# Fitting a minibinder to a bacterial phosphatase family protein

A tyrosine sits in a loop of the target, a bacterial Ser/Thr protein phosphatase family protein, with a histidine beside it and prolines nearby. What should a 65-residue minibinder place against such a surface?

Target sequence: MRLFALSDIHTDFEENESWLGQLSKVDYLNDALILAGDVSDSITRVERCFEQVCKRFEVVFFVPGNHDLWVNRCGSENSIKKFGLLKSICRQYGIQISRSHIGATEIIPLLGWYDYSFGSLTIELQRAWMDFRNCRWPSDLSTTSDVCEYFLSQNSLERSTAKRVVTFSHFVPRIDLMPHYIPPRHRVVYPVLGSLRIDEQLRELGSSVHIYGHSHVNRDLHLNGVRYINNAQGYPSETWIDKRLQCVIEDL

Starting binder: MFKLNFDLPDNLNKKQLKKVVSFIAMFYFDALEAIEESEDPEELEKELRKEFQEEYERRLKKILQ

A model of the two together, with the target as the first chain:
Amino acid sequence: MRLFALSDIHTDFEENESWLGQLSKVDYLNDALILAGDVSDSITRVERCFEQVCKRFEVVFFVPGNHDLWVNRCGSENSIKKFGLLKSICRQYGIQISRSHIGATEIIPLLGWYDYSFGSLTIELQRAWMDFRNCRWPSDLSTTSDVCEYFLSQNSLERSTAKRVVTFSHFVPRIDLMPHYIPPRHRVVYPVLGSLRIDEQLRELGSSVHIYGHSHVNRDLHLNGVRYINNAQGYPSETWIDKRLQCVIEDL
Amino acid sequence: MFKLNFDLPDNLNKKQLKKVVSFIAMFYFDALEAIEESEDPEELEKELRKEFQEEYERRLKKILQ
Repeated sequence: MRLFALSDIHTDFEENESWLGQLSKVDYLNDALILAGDVSDSITRVERCFEQVCKRFEVVFFVPGNHDLWVNRCGSENSIKKFGLLKSICRQYGIQISRSHIGATEIIPLLGWYDYSFGSLTIELQRAWMDFRNCRWPSDLSTTSDVCEYFLSQNSLERSTAKRVVTFSHFVPRIDLMPHYIPPRHRVVYPVLGSLRIDEQLRELGSSVHIYGHSHVNRDLHLNGVRYINNAQGYPSETWIDKRLQCVIEDL
Repeated sequence: MFKLNFDLPDNLNKKQLKKVVSFIAMFYFDALEAIEESEDPEELEKELRKEFQEEYERRLKKILQ
């Protein structure tokens, strides 16, 4: 069984939904997919995406991204209720949202958010970042750090007995995964990319491979004994992204 | 002037070539802006040449599969 990675599919864009529909219906039937978030803020489009991936892969793993938790187009009262709805939909489709063994490997989802560990929140970012307008949090989650803690606290951190541990998140686990060619004007978003606490959790679990998304900056590199992979589909306008599935592990 | 060295494989089709050229263009102009704003542009240029070669080789391997 092979393991594939994909994130940031954004099926709100017709080109991206069409790309998903053109994937082989037979080539991946004995394979696993990690879907590392940002499918759509539309429940209907999330369900269509889940139907298509479940018909093509033997097992699918999922964590929500920030766009999946936007509430303005779906009628959910808040982003925590939408998270509960997404978990229910995953269970309906048989999508794995909890840690699971496949062969000698344990695959472990890491929920997360951002906590400004990668830089200071600027006024420019406060005004521009759509999560601040499209997510709605209950009153007991009053700060971005509270939201981050809410998601991180739900992760199962029990030590694995598996020979290999694969973790995945939507959010970026450490900022030095970002390449040096990114100019300072594009680094304004670094505070909302993720949290160093995600890297702490994956290392506590003994992960050797971590799959992530969110930045739309695709990477495949080793840092201090862990292989980090971002394989985002990205937006149609990001023409430099090679839009394909990535096989991460040939034999689980 | 900041310069990048690269070889284009002879066996790229037109679609593959567009992807490769799009990446090179994006990288080069972002790198130029980063260098202009750097406190140590000479050191950053060395890092960017290494980073370009690593990303370029990875993309070519993926595209040619």

At the start, the binder's first and second helices both touch this tyrosine, Tyr181. Every structure and effect on binding described here comes from computation rather than experiment.

## Glu47→Asn

Binder Glu47, on the second helix, only grazes target His180. How does an asparagine here compare with the starting design?

Its predicted binding falls short, so the starting design remains the running best. The candidate cannot be placed reliably on the target, leaving no contacts to explain the loss.

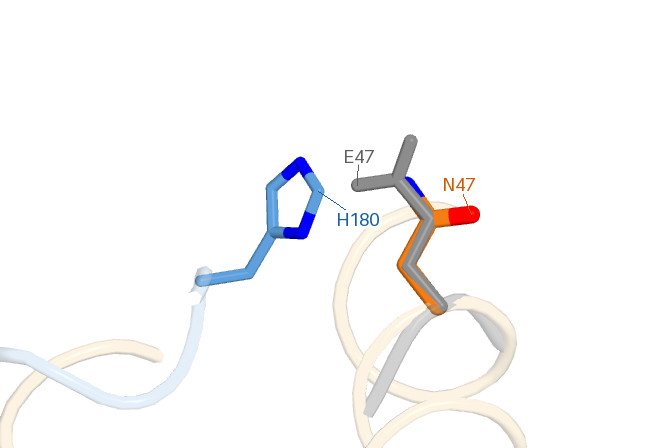
Glu47→Asn laid onto the earlier pose near target His180, with the old side chain gray, the new one orange and target residues blue. Here and below, any dashes link polar atoms that lie close in one sampled model; the text counts only contacts that most of the models share.

## Glu47→Ile

Suppose the same glutamate, at the edge of target His180, becomes isoleucine. Would we anticipate weaker binding?

No, far stronger binding is predicted, and this candidate becomes the running best. Ile47 rests against His180, probably because a branched hydrocarbon offers the ring a better packing surface than a charged group does.

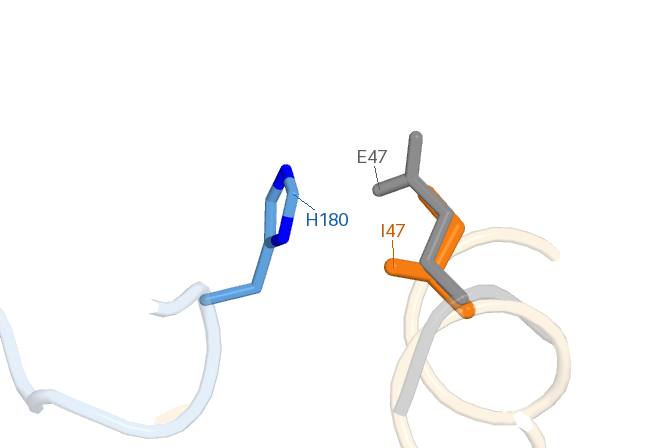
Glu47→Ile beside target His180.

## Asp30→Asn

On the first helix, binder Asp30 lies against target Tyr181 and Pro183. What comes of exchanging its acid for an amide?

A predicted improvement, which is carried forward. Asn30 keeps both contacts, and binder Arg58 now leans on target Arg219. A neutral side chain may be easier than a charged one to shield from water against these rings.

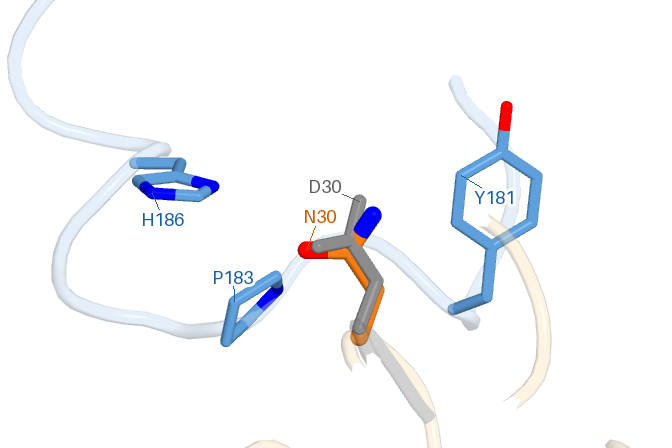
Asp30→Asn with target Tyr181, Pro183 and His186.

## Asn30→Phe

Now let phenylalanine replace that asparagine beside target Tyr181 and Pro183. Which binds more strongly, the candidate or the running best?

The running best, by a wide predicted margin, so Asn30 stays. Phe30 touches the same residues, so contacts alone do not explain the drop. Its ring may be too bulky for the space.

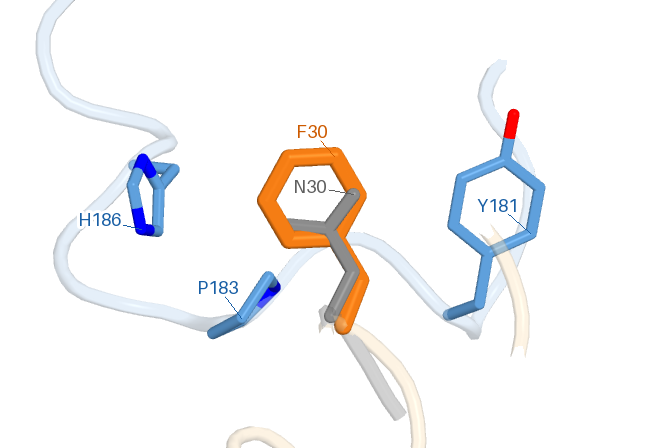
Asn30→Phe with target Tyr181, Pro183 and His186.

## Ser22→Ala

Binder Ser22, on the first helix, hydrogen-bonds to target Thr239 and the backbone of Trp240, and also packs against that tryptophan. How does alanine compare?

It closely matches the running best in predicted affinity, and serine is retained. Ala22 loses both hydrogen bonds but still meets Trp240, suggesting that those bonds add little over bonds to water.

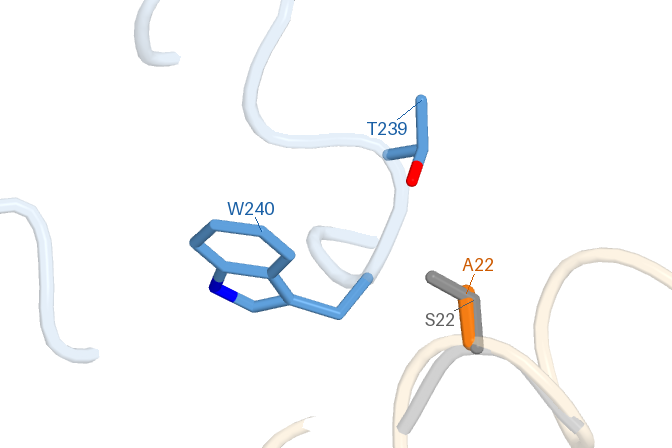
Ser22→Ala beside target Thr239 and Trp240.

## Leu48→Val + Arg58→Gln

On the binder's second helix, Leu48 contacts target His180 and Tyr181, while Arg58 hydrogen-bonds to the backbone of target Asn218 and lies along Arg219 and Asp220. Should shortening them to valine and glutamine weaken binding?

No, better binding is expected, and the pair enters the running best. Val48 keeps the leucine's partners, and Gln58 hydrogen-bonds to the Asp220 backbone. Removing a positive charge near Arg219 may help, but neither replacement can be credited separately.

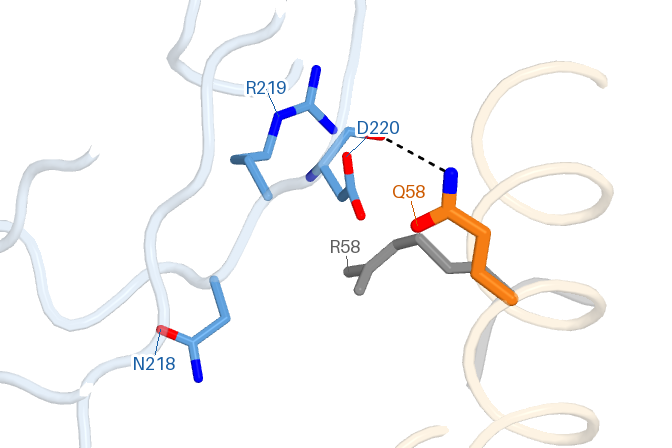
Arg58→Gln with target Asn218, Arg219 and Asp220.

## Glu51→Ile

Binder Glu51, on the second helix, nestles against target Pro179 and His180, hydrogen-bonding to the histidine and to the backbones of His180 and Tyr181. What does isoleucine do here?

It sharply reduces predicted binding and is dropped. No dependable pose emerges, but a hydrocarbon side chain cannot make those hydrogen bonds, which probably anchor the helix to the loop.

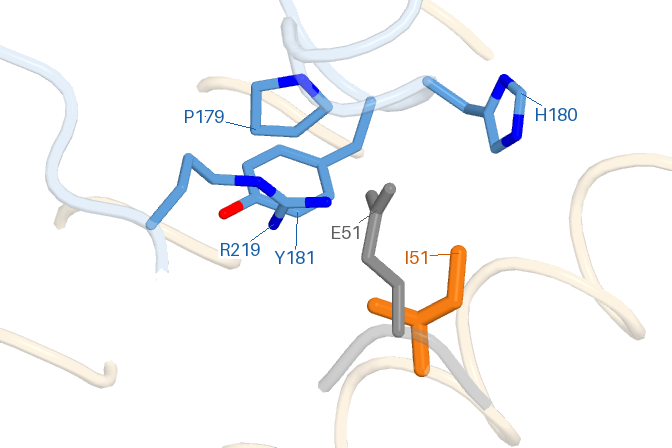
Glu51→Ile with target Pro179, His180, Tyr181 and Arg219.

## Phe27→Asp + Gln65→Leu

Binder Phe27, on the first helix, presses against target Tyr181, while Gln65, at the binder's tail, brushes target Arg244. With aspartate and leucine in their places, which design ranks higher?

The running best is predicted to bind far more strongly, and it stands. The candidate's placement is uncertain. Putting a charge against Tyr181 is a plausible cause, although the paired replacements prevent assigning blame.

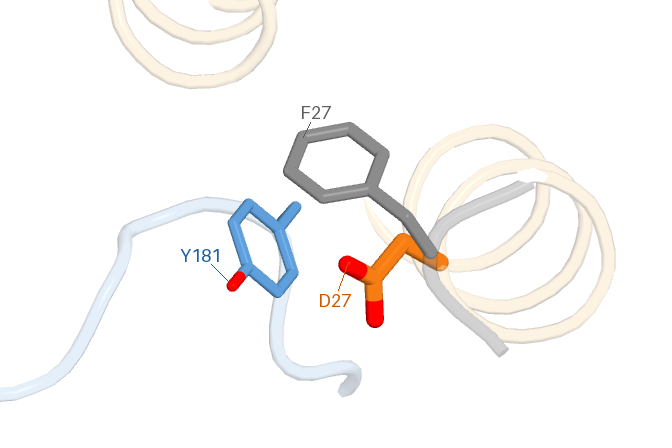
Phe27→Asp beside target Tyr181.

## Phe27→Leu

Leucine offers a nonpolar substitute for binder Phe27 against target Tyr181. How does it measure up?

It falls short in modelled affinity, so Phe27 remains. Leu27 still touches the tyrosine, which suggests that the breadth or aromatic character of phenylalanine matters beyond simply being nonpolar.

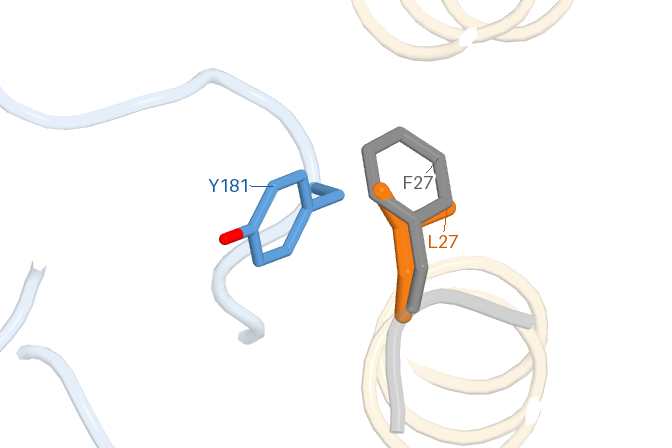
Phe27→Leu beside target Tyr181.

## Glu55→Lys

Binder Glu55, on the second helix, forms a salt bridge with target Arg219. Would you expect lysine to bind less well?

Yes, much weaker binding is predicted, and the candidate is set aside. Lys55 reaches target Tyr181 and hydrogen-bonds to the Asn218 backbone, but repulsion from nearby Arg219 probably outweighs these gains. Elsewhere, binder Arg59 gains packing against target Asp242, while binder Ser22 loses its packing against target Trp240.

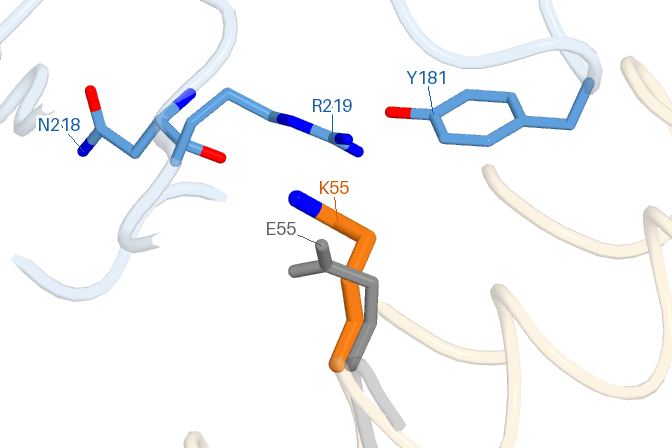
Glu55→Lys with target Tyr181, Asn218 and Arg219.

## Glu55→Gln

What happens if that glutamate, paired with target Arg219, becomes a neutral glutamine?

Predicted binding shows no meaningful shift, and the running best is unchanged. Gln55 only skims target Pro179, Tyr181 and Arg219, so the salt bridge appears dispensable.

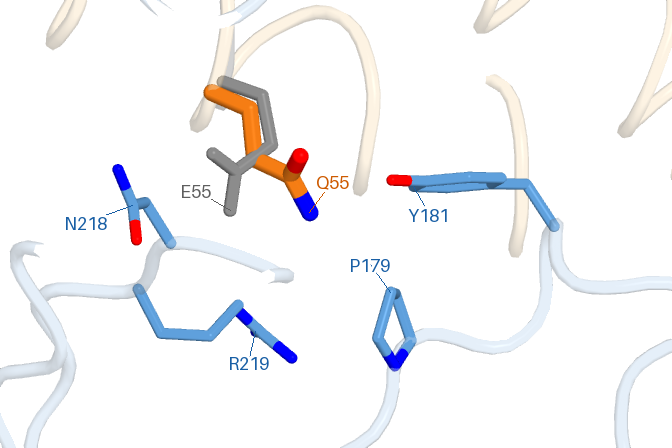
Glu55→Gln with target Pro179, Tyr181, Asn218 and Arg219.

## Ala31→Ser + Arg59→Phe

Ala31, on the binder's first helix, scarcely reaches target Tyr181, while Arg59, on the second, hydrogen-bonds to the backbone of target Trp240. Which binds better, the running best or a candidate with serine and phenylalanine here?

Neither, as the predictions look equivalent, and the pair is not kept. Ser31 and Phe59 make only glancing contact with those same partners, while binder Ile63 gains contact with target Asp242. The lost hydrogen bond may matter little, or opposing effects may cancel.

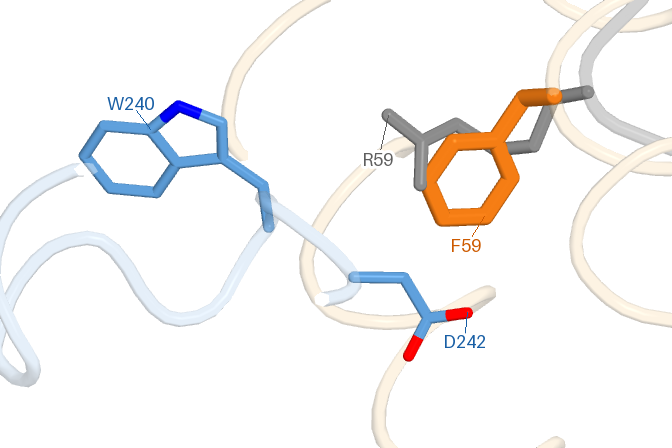
Arg59→Phe with target Trp240 and Asp242.

## Ile47→Gln

Binder Ile47 rests on target His180. How does glutamine compare?

Its predicted affinity is lower, so isoleucine stays. Gln47 still lies against His180, though binder Lys62 loses its hydrogen bond to target Gln246. Taken with glutamate and asparagine, this suggests a preference for nonpolar packing here.

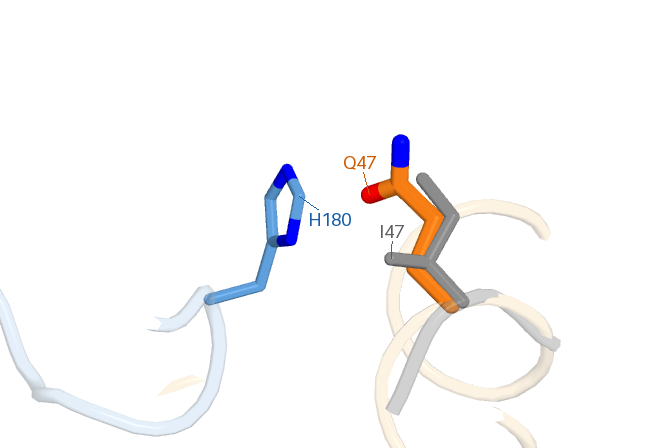
Ile47→Gln beside target His180.

## Glu55→Met

Return to binder Glu55 and its salt bridge with target Arg219. Would we anticipate a loss with methionine?

No, binding is predicted to improve, making this the running best. Met55 settles against target Tyr181, and binder Lys62 gains packing against target Gln246. Since glutamine changes little, the benefit probably comes from nonpolar contact, here without lysine's repelling charge.

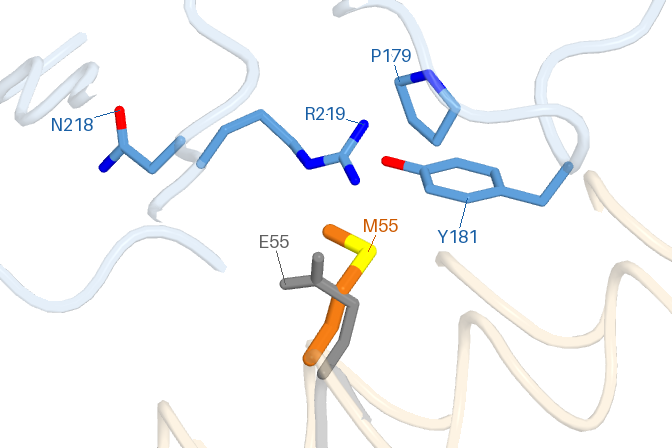
Glu55→Met with target Pro179, Tyr181, Asn218 and Arg219.

## Gln58→Asn

Binder Gln58 hydrogen-bonds to the backbone of target Asp220. What follows from shortening it to asparagine?

No appreciable change is predicted, and glutamine stays. Asn58 preserves the bond, while shifts elsewhere may offset one another. Binder Leu44 and Met55 gain packing against target His180 and Pro179, respectively, and binder Glu54 forms a salt bridge with target Arg219. Meanwhile, binder Asn30 and Lys62 lose their hydrogen bonds to target His186 and Gln246.

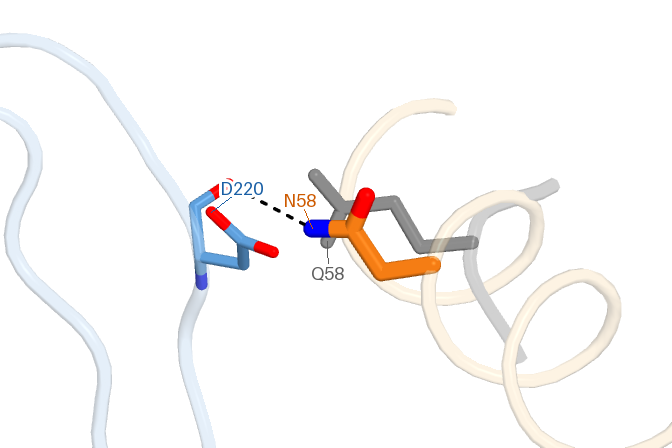
Gln58→Asn beside target Asp220.

## What does this target want?

The overall best carries Asp30→Asn + Glu47→Ile + Leu48→Val + Glu55→Met + Arg58→Gln. It is predicted to bind far better than the start, with a confidently modelled interface.

Final binder: MFKLNFDLPDNLNKKQLKKVVSFIAMFYFNALEAIEESEDPEELEKIVRKEFQEMYEQRLKKILQ

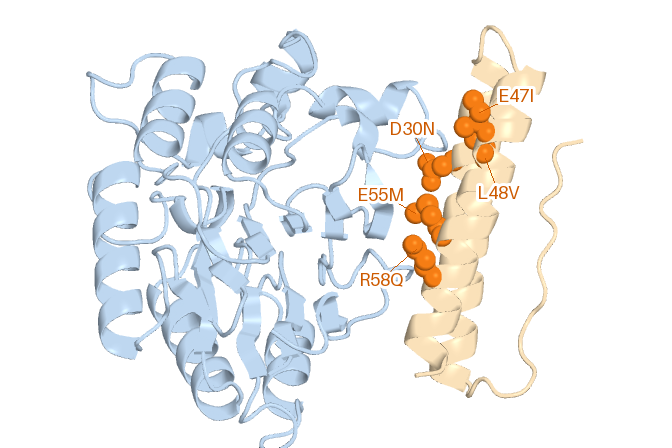
The final complex, with the target pale blue, the binder pale orange and side chains that differ from the start as orange spheres.

The predictions favor nonpolar cover for target His180 and Tyr181. On the binder, that means isoleucine at 47, an aromatic ring at 27 and methionine at 55, with Met26 and Val48 also touching the loop. Binder Glu51 appears to supply the polar anchor, and position 30 does best with a small neutral amide. Val48 and Gln58 are favored as a pair, with either amide able to reach the target backbone from 58.

The predictions argue against bulk or negative charge at binder position 30, polar side chains at 47, losing the ring at 27 or the hydrogen bonds at 51, and positive charge at 55 beside target Arg219. They tolerate losing the hydrogen bonds of binder Ser22 and the salt bridge of binder Glu55, whose place is better used for packing against the target's tyrosine.